Designing an antibody Fv against a family 65 glycosyl hydrolase

The target is a glycosyl hydrolase family 65 protein from Streptomycetaceae, and the sequence used here may be just one domain of it. Its site is a patch of strands bordered by helices and loops, where charged side chains sit among hydrophobic ones.

Target sequence: MAGAVDLLQRCYTGLEVRGDALWLDPHLPSALGRLELDLRYRGHWGLVIAVDRRTVTVSLSEDRQEPIRIRLRGTEATIRPGETRHFHL

Starting Fv: VH: EVQLVESGAEVKKPGSSVKVSCMASGGTFSTGAFSWVRQAPGQGLEWMGGIDVEYGTANYAQKFQGRVTITADASTSTVYMELSSLRSEDTAVYYCARIQILYLPYRILFYLDVWGQGTTVTVSS VL: QSALTQPASLSGSPGQSITISCSGSSSNPIFWGRVSWYQQHPGKAPKLIIYDASKRPSGVSDRLSGSKSGTTASLTISGLQAEDEADYYCSSRLIGLKFVFGGGTKLTVL

Predicted complex (target, then binder):
């Protein structure tokens, strides 16, 4: 487990797994500019969350078997395999 | 110091299968990730697929989907690549390589930091 | 076809600097800040020489340096020597644990 790095990633993205969805509430320090996280979710790499001051981008590999649900500051979305979705903050 | 040692050269007939092994030493195998990369004579490097050993999940380049299977055996610290329905154009050197996962505060890097010596597979009729 | 474009061959004289380019294709999703370079001598396995566009692993000569600008990565070899004669591959990752390689550049030292 990547302890200290994992905590930093969660702090900056607000990432939590709750039920059947991924919850995001980003608070990215301006000094970082952009954060790009590759996540191993449900045993698979292939989920990428990128955050900057204005946007969140969620990309899901076409190799994934099922869509994932996300919740970004109250907005829900379903991300399908092979899809890249952009959200404005 | 991580080292990867691959199995010996293979000569195969068209239509058969080959299974190449790659034994890792000097590191933590059970949380590792590994790739297979091949190189036909006079050609460049071609990524075939990889495996996350901790979860046993493999992924493949689309070109090889359906013909390649990558597995791992933590009890022997060995990764396997099996390629089926061989043809002459599968003649190549097959390399295993460790995927180093490096956590940075703002991104995660994946790169192939340790390579096996290569296994020559010759497919001839 | 490769999603990463490299010149097929380059040559230089001992003592000179040479730069190998690696350009991404607009048709492929590529994480440009994560380019790696590999050196391969004849009959040998590839060896990682650059990761994260510009970082050198321990034991790699400081004559080798990497950079990127836009969608192009560059590998520069200064003070060219005979042992630099090899094939060089750039590589990028795709989403997941997937990789793509450039077509390779054969470097000849004359």
């Amino acid at each position: 487990m990547a302890g200290a790095v994992d905590l930093l990633q969660r702090c900056y993205t607000g990432l939590e797994v709750r039920g059947d969805a991924l919850w995001l509430d980003p608070h990215l320090p301006s000094a970082l500019g952009r954060l790009e996280l590759d996540l191993r979710y449900r045993g698979h790499w292939g989920l990428v969350i990128a955050v900057d001051r204005r946007t969140v981008t969620v990309s899901l590999s076409e190799d994934r078997q099922e869509p994932i649900r996300i919740r970004l500051r109250g907005t829900e979305a379903t991300i399908r395999p092979g899809e890249t979705r952009h959200f404005h903050l | 110091e991580v080292q990867l040692v691959e199995s010996g050269a293979e000569v195969k007939k068209p239509g058969s299968s080959v299974k190449v092994s790659c034994m890792a030493s000097g590191g933590t195998f059970s949380t590792g990730a590994f790739s297979w990369v091949r190189q036909a004579p006079g050609q460049g490097l071609e990524w075939m697929g990889g495996i996350d050993v901790e979860y046993g999940t493999a992924n493949y380049a689309q070109k090889f989907q359906g013909r390649v299977t990558i597995t791992a055996d933590a009890s022997t610290s060995t990764v396997y690549m099996e390629l089926s329905s061989l043809r002459s154009e599968d003649t190549a050197v097959y390399y295993c390589a460790r995927i180093q996962i490096l956590y940075l505060p703002y991104r995660i890097l994946f790169y192939l930091d340790v390579w096996g010596q290569g296994t020559t597979v010759t497919v001839s009729s | 076809q490769s999603a990463l474009t490299q010149p097929a061959s380059l040559s230089g004289s001992p003592g000179q600097s040479i730069t190998i380019s690696c350009s991404g294709s607009s048709s492929n999703p590529i994480f440009w800040g994560r380019v790696s370079w590999y050196q391969q001598h004849p009959g040998k396995a590839p060896k990682l020489i650059i990761y994260d566009a510009s970082k050198r692993p321990s034991g790699v000569s400081d004559r080798l340096s990497g950079s990127k600008s836009g969608t192009t990565a560059s590998l520069t070899i200064s003070g060219l020597q005979a042992e630099d004669e090899a094939d060089y591959y750039c590589s990028s990752r795709l989403i997941g644990l997937k990789f793509v390689f450039g077509g390779g550049t054969k470097l000849t030292v004359l």

Every structure and every verdict on binding here comes from prediction, and nothing has been measured. Binder residues are marked HC (heavy chain) or LC (light chain) and numbered sequentially along each chain; unmarked residues belong to the target. Each candidate is built on the best design so far, the incumbent, and compared with it.

Candidate 1. Q: Does the Fv hold the target more tightly with HC D52→T + HC R107→S? A: Seemingly not; its predicted grip loosens, and the starting design stays. In CDR-H2, HC D52 forms a salt bridge with R40 and a hydrogen bond to W45, while HC R107 in CDR-H3 only grazes E36. The candidate cannot be placed reliably, so its new contacts are unknown. Threonine has no charge to offer R40, which makes the lost aspartate the likelier cause.

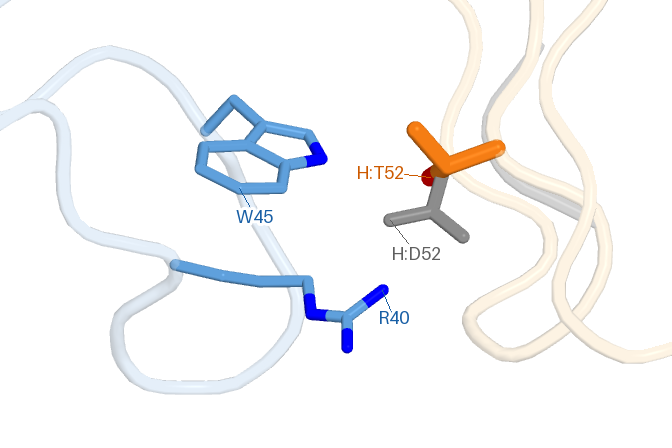
HC D52→T near target R40 and W45, laid onto the earlier design's pose, with the old side chain gray, the new one orange and target residues blue. These views use one predicted model apiece and draw its polar contacts as dashes; a bond that most other predictions lack is treated as absent in the text.

Candidate 2. Q: Does LC R93→S + LC G96→T damage binding? A: It does; predicted binding suffers, and both replacements are dropped. In CDR-L3, LC R93 pairs with the negative charge of D38, and LC G96 lies lightly against W45 and G46. No trustworthy pose emerges. Serine may be too short to reach D38, or threonine may crowd a spot that suits glycine.

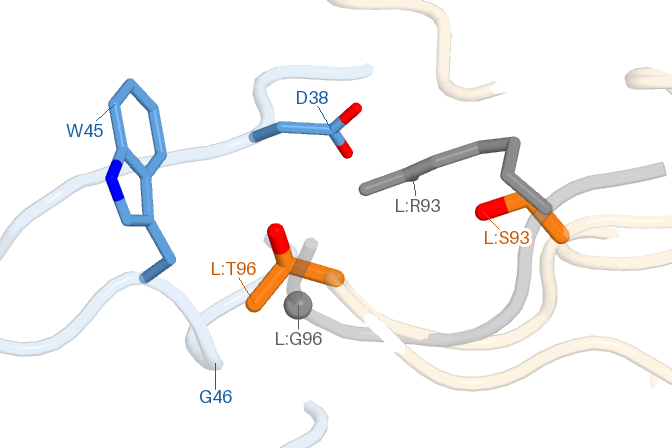
LC G96→T and LC R93→S with target D38, W45 and G46.

Candidate 3. Q: Is binding better or worse after HC L104→F + HC P105→K + HC F110→Y? A: Worse, by prediction, so the incumbent stands. All three sit in CDR-H3, where HC L104 brushes V5, HC P105 brushes L35, and HC F110 rests against D38 and W45. The candidate's position on the target is uncertain. Removing proline may loosen the loop, and tyrosine's hydroxyl may fit poorly, but these effects cannot be separated.

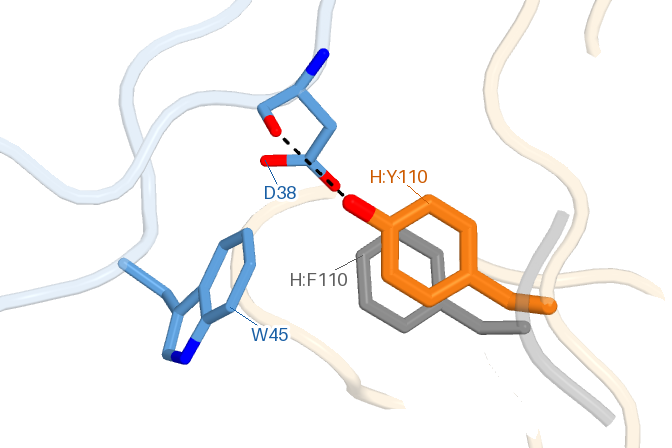
HC F110→Y with target D38 and W45.

Candidate 4. Q: Is HC T57→V + HC Y103→E + LC L97→R worth making? A: Probably not; binding is predicted to fall, and nothing is kept. HC T57 in CDR-H2 hydrogen-bonds to the backbone of G43 and leans on H44. HC Y103 in CDR-H3 covers V5, and LC L97 in CDR-L3 lies against W45. Valine has threonine's shape without its hydroxyl, and the other replacements put charges at hydrophobic contacts. With no dependable pose, any of these could be responsible.

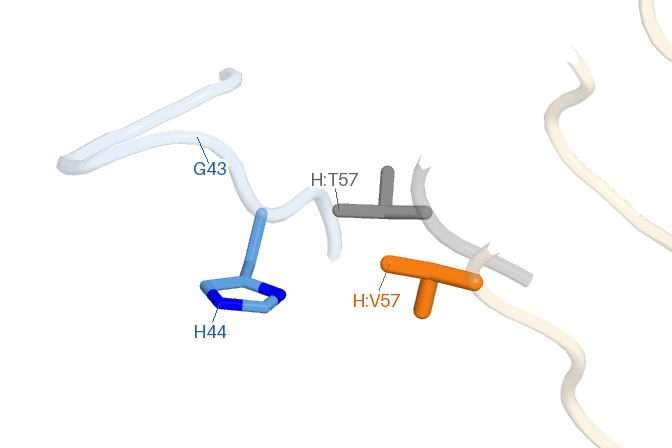
HC T57→V with target G43 and H44.

Candidate 5. Q: Does HC E54→D + HC N59→L tighten the hold? A: Seemingly not; the predicted grip stays similar, and the incumbent remains. In CDR-H2, the shorter HC D54 keeps the glutamate's salt bridge with R40. HC L59 settles against D63, which the asparagine hardly reached, but offers that carboxylate no polar partner. R40 appears to accept either acid here.

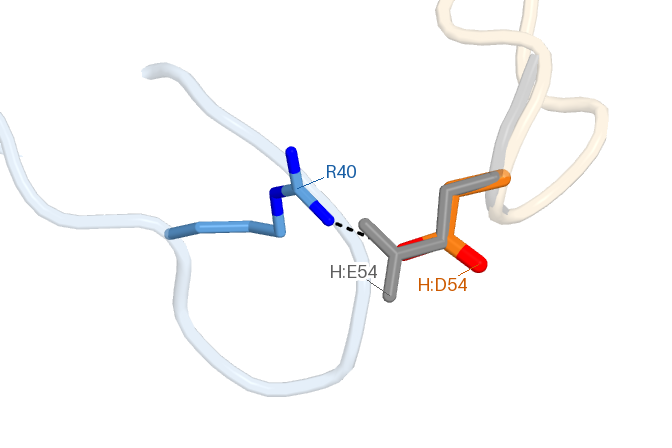
HC E54→D with target R40.

Candidate 6. Q: Does HC T57→V + HC Y103→R + LC L97→F harm binding? A: It does; modelled binding weakens, and the set is discarded. The contacts at stake are those of candidate 4, with G43, H44, V5 and W45, and again the pose is unresolved. Both candidates remove the hydroxyl of HC T57, which casts suspicion on that replacement without isolating it.

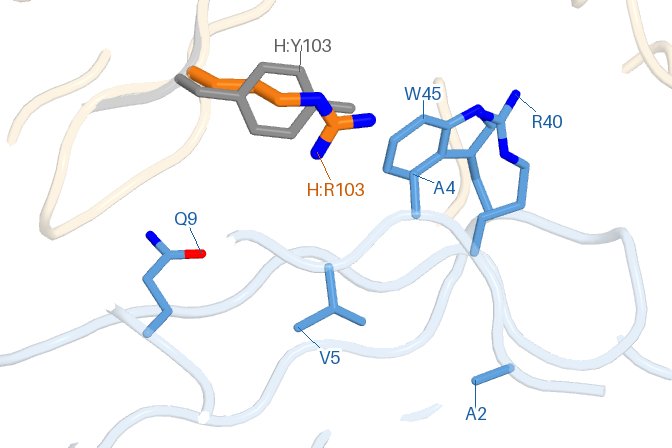
HC Y103→R with target residues including V5, Q9, R40 and W45.

Candidate 7. Q: Which way does binding move with HC Y106→V + HC I108→H? A: It is predicted to improve, and this becomes the incumbent. In CDR-H3, HC V106 keeps the tyrosine's contact with L32 and L35 and its backbone-to-backbone hydrogen bond with E36, so the large ring seems dispensable. HC I108 simply rested on D38. Histidine fits against Q9, L37 and D38, and hydrogen-bonds to Q9 and to the backbone of D38. The backbone of HC L104 also gains a bond to Q9. The added polar contacts plausibly explain the gain, although the valine may contribute.

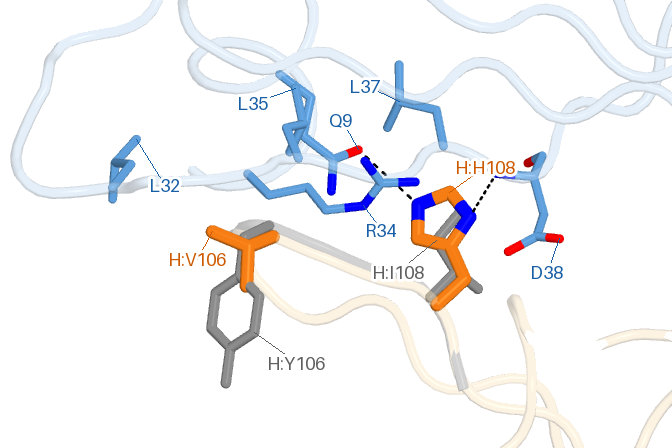
HC Y106→V and HC I108→H with target Q9, L32, L35, L37 and D38.

Candidate 8. Q: Does LC F31→L + LC L97→R pay off? A: Probably not; weaker binding is expected, and candidate 7 stays. LC position 31, in CDR-L1, has no stable target contact with either side chain. LC R97 still lies against W45, and HC Y55 now touches that ring too. However, HC D52 loses its salt bridge with R40 and its hydrogen bond to W45. A new positive charge nearby may be disturbing the aspartate's network.

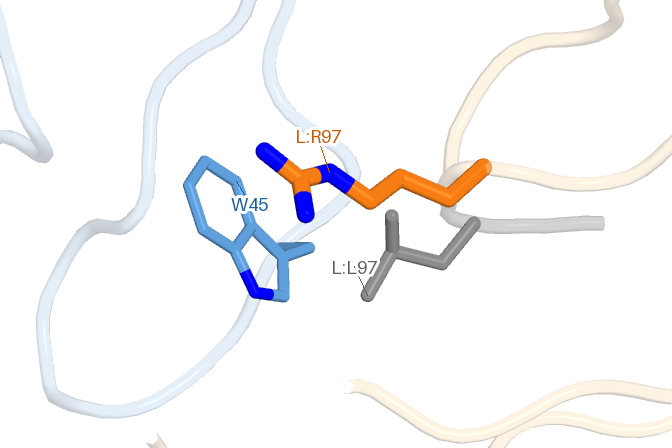
LC L97→R with target W45.

Candidate 9. Q: Is the grip firmer with HC D52→A + HC Y55→M + HC R107→N? A: Seemingly not; it is predicted to loosen greatly, and all three are rejected. Alanine cannot reproduce the bonds of HC D52 to R40 and W45, and methionine removes the HC Y55 ring lying over R40 and G43. HC R107 only skims E36. No convincing pose is found. Stripping away partners of R40 is a reasonable explanation, consistent with candidate 1, though both candidates also replace HC R107.

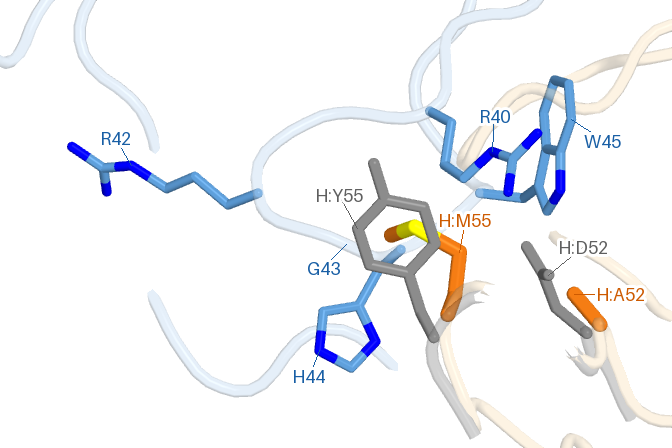
HC Y55→M and HC D52→A near target R40, G43 and W45, laid onto the earlier design's pose.

Candidate 10. Q: Does HC Y103→R + HC H108→Q hurt binding? A: It doesn't; predicted binding improves, giving a new incumbent. HC Y103, by now only brushing V5 and W45, gives way to an arginine that forms a salt bridge with D6. HC Q108 gives up histidine's contact with Q9 but stays against L37 and D38 and keeps the bond to the D38 backbone. HC P105 gains contact with L8, HC V106 with Y12 and LC R93 with D38, while HC F110 slips off D38. The loop seems to seat better on the helix. HC Y103→R also appears in candidate 6, a reminder that a group's outcome is no verdict on each member.

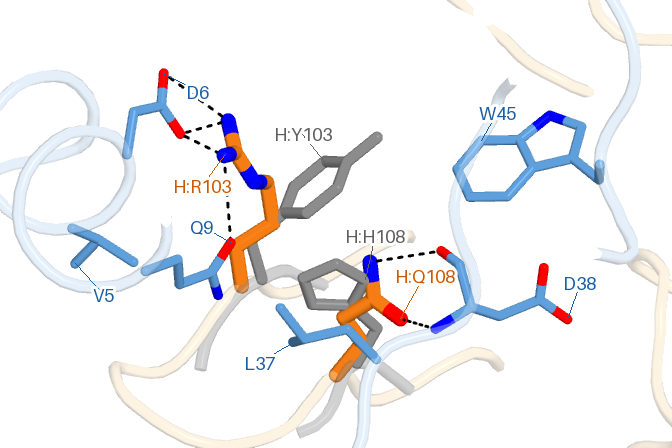
HC H108→Q and HC Y103→R with target D6, Q9, L37 and D38.

Candidate 11. Q: Does the Fv bind better or worse after LC I30→T + LC K98→L? A: Worse, apparently, in the prediction, so candidate 10 holds its place. LC position 30 in CDR-L1 only grazes E36 either way. In CDR-L3, LC K98 has a salt bridge with D63, whereas leucine finds no lasting contact. HC N59 picks up a hydrogen bond to D63, and HC P105 leaves L8. The neutral bond probably cannot make up for the lost charge pair.

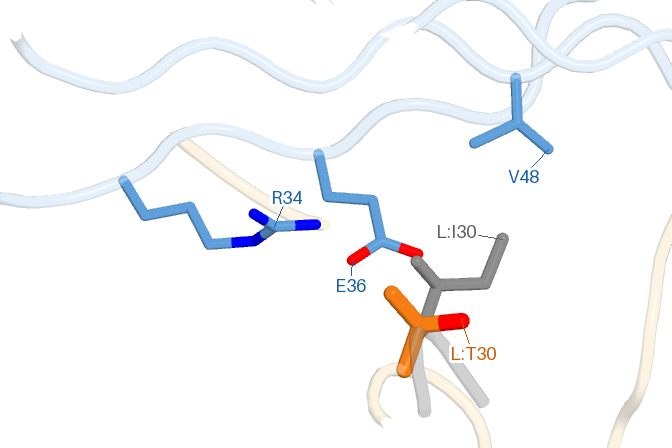
LC I30→T with target R34, E36 and V48.

Candidate 12. Q: Is LC W32→N + LC R93→Y + LC I95→V worthwhile? A: Probably, yes; a gain in binding is predicted, and all three are carried forward. LC position 32 in CDR-L1 has no steady hold on the target before or after. LC Y93 trades arginine's salt bridge with D38 for a hydrogen bond, and HC F110 returns to D38. In CDR-L3, LC V95 keeps G46 and V48 but gives up isoleucine's reach to S59, L60 and S61. These contacts do not clearly explain the gain. Together with candidate 2, they suggest that reaching D38 may matter more than carrying a charge.

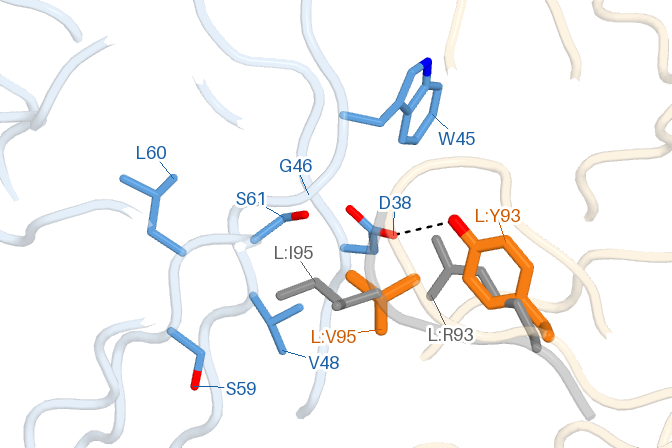
LC I95→V and LC R93→Y with target D38, G46, V48, S59, L60 and S61.

Candidate 13. Q: Does HC T57→D + HC R103→K + LC G96→I strengthen the hold? A: Seemingly not; the computed grip is far weaker, and candidate 12 stays. HC T57 bonds to the G43 backbone and nestles against G43 and H44, and LC G96 now bonds through its backbone to D38. HC R103 is only lightly touching V5, D6 and Q9 in this incumbent. The candidate has no reliable placement. Aspartate may be a poor substitute for threonine's hydroxyl, and bulky isoleucine may displace the loop at the glycine.

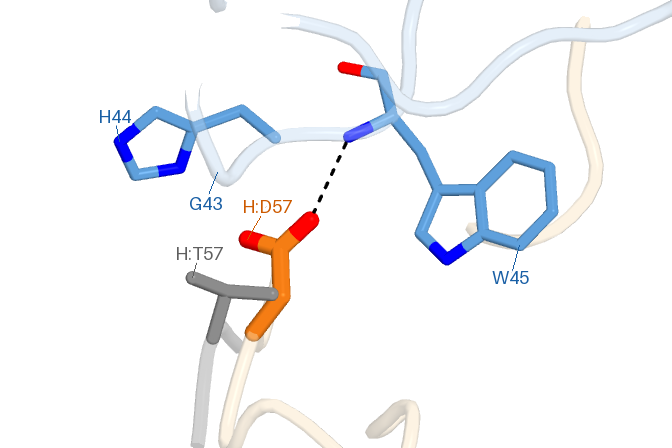
HC T57→D with target G43, H44 and W45.

Candidate 14. Q: Is binding damaged by HC I101→T + LC R34→S + LC Y93→F? A: It is; predicted binding suffers badly, and none is retained. HC I101 in CDR-H3 lies against W45, LC R34 in CDR-L1 forms a salt bridge with E36, and LC Y93 hydrogen-bonds to D38. The replacements remove, respectively, hydrophobic surface, a charge and a hydroxyl. The pose becomes too uncertain to read, and the losses may well add up.

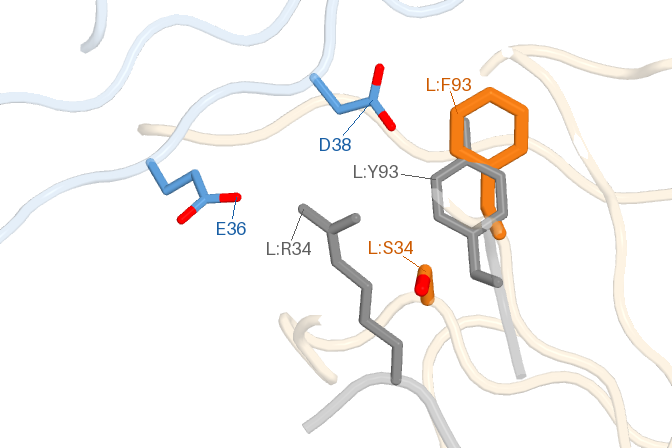
LC Y93→F and LC R34→S with target E36 and D38.

Candidate 15. Q: Does binding rise or fall with HC Y55→R + LC V95→I? A: It is predicted to fall, and the incumbent is unchanged. HC R55 still lies along R40 and G43, but brings a positive charge close to that of R40. The restored LC I95 touches V48 and S61 while losing G46, and HC T57 no longer rests against G43. Repulsion between the arginines is a likely cause, though the isoleucine may share the blame.

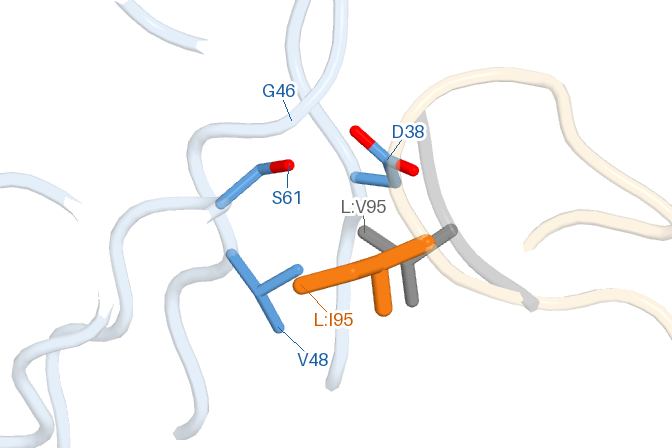
LC V95→I with target D38, G46, V48 and S61.

The best design overall is candidate 12. It differs from the start by HC Y103→R + HC Y106→V + HC I108→Q + LC W32→N + LC R93→Y + LC I95→V. It is predicted to bind far better than the starting Fv, with moderate confidence in the modelled interface.

Final Fv: VH: EVQLVESGAEVKKPGSSVKVSCMASGGTFSTGAFSWVRQAPGQGLEWMGGIDVEYGTANYAQKFQGRVTITADASTSTVYMELSSLRSEDTAVYYCARIQILRLPVRQLFYLDVWGQGTTVTVSS VL: QSALTQPASLSGSPGQSITISCSGSSSNPIFNGRVSWYQQHPGKAPKLIIYDASKRPSGVSDRLSGSKSGTTASLTISGLQAEDEADYYCSSYLVGLKFVFGGGTKLTVL

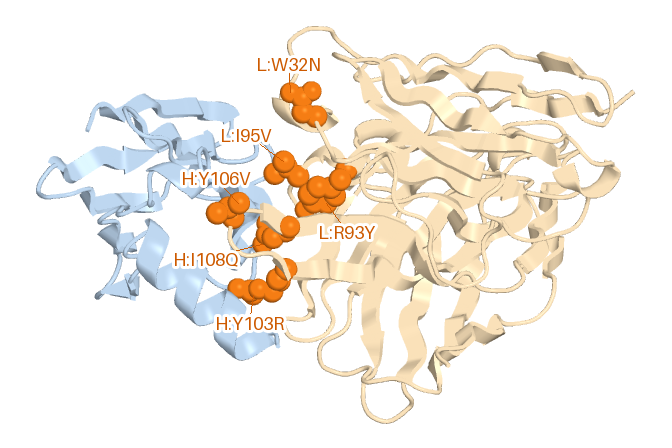
The whole final complex, with the target pale blue, the binder pale orange and the side chains that differ from the start as orange spheres.

What does this target want from a binder? Around R40, the predictions favor aspartate at HC 52, either acid at HC 54 and tyrosine at HC 55, with the hydroxyl of HC T57 on the G43 backbone. For W45 they favor hydrophobic neighbors: HC I101, HC F110 and LC L97. E36 and D63 are met by the positive charges of LC R34 and LC K98, and D38 by hydrogen bonds from HC Q108, LC Y93 and the backbone of LC G96.

Compact hydrophobic side chains suit the remaining patches, with HC P105 on L8, HC V106 on Y12, L32 and L35, and LC V95 on G46 and V48. Arginine is accommodated at HC 103, although its salt bridge with D6 does not persist in the final model. The predictions argue against new positive charge near R40 or at LC 97, against enlarging LC G96, and against removing the polar partners of R40, G43, E36, D38 and D63. Because every candidate combines replacements, each of these preferences remains an inference.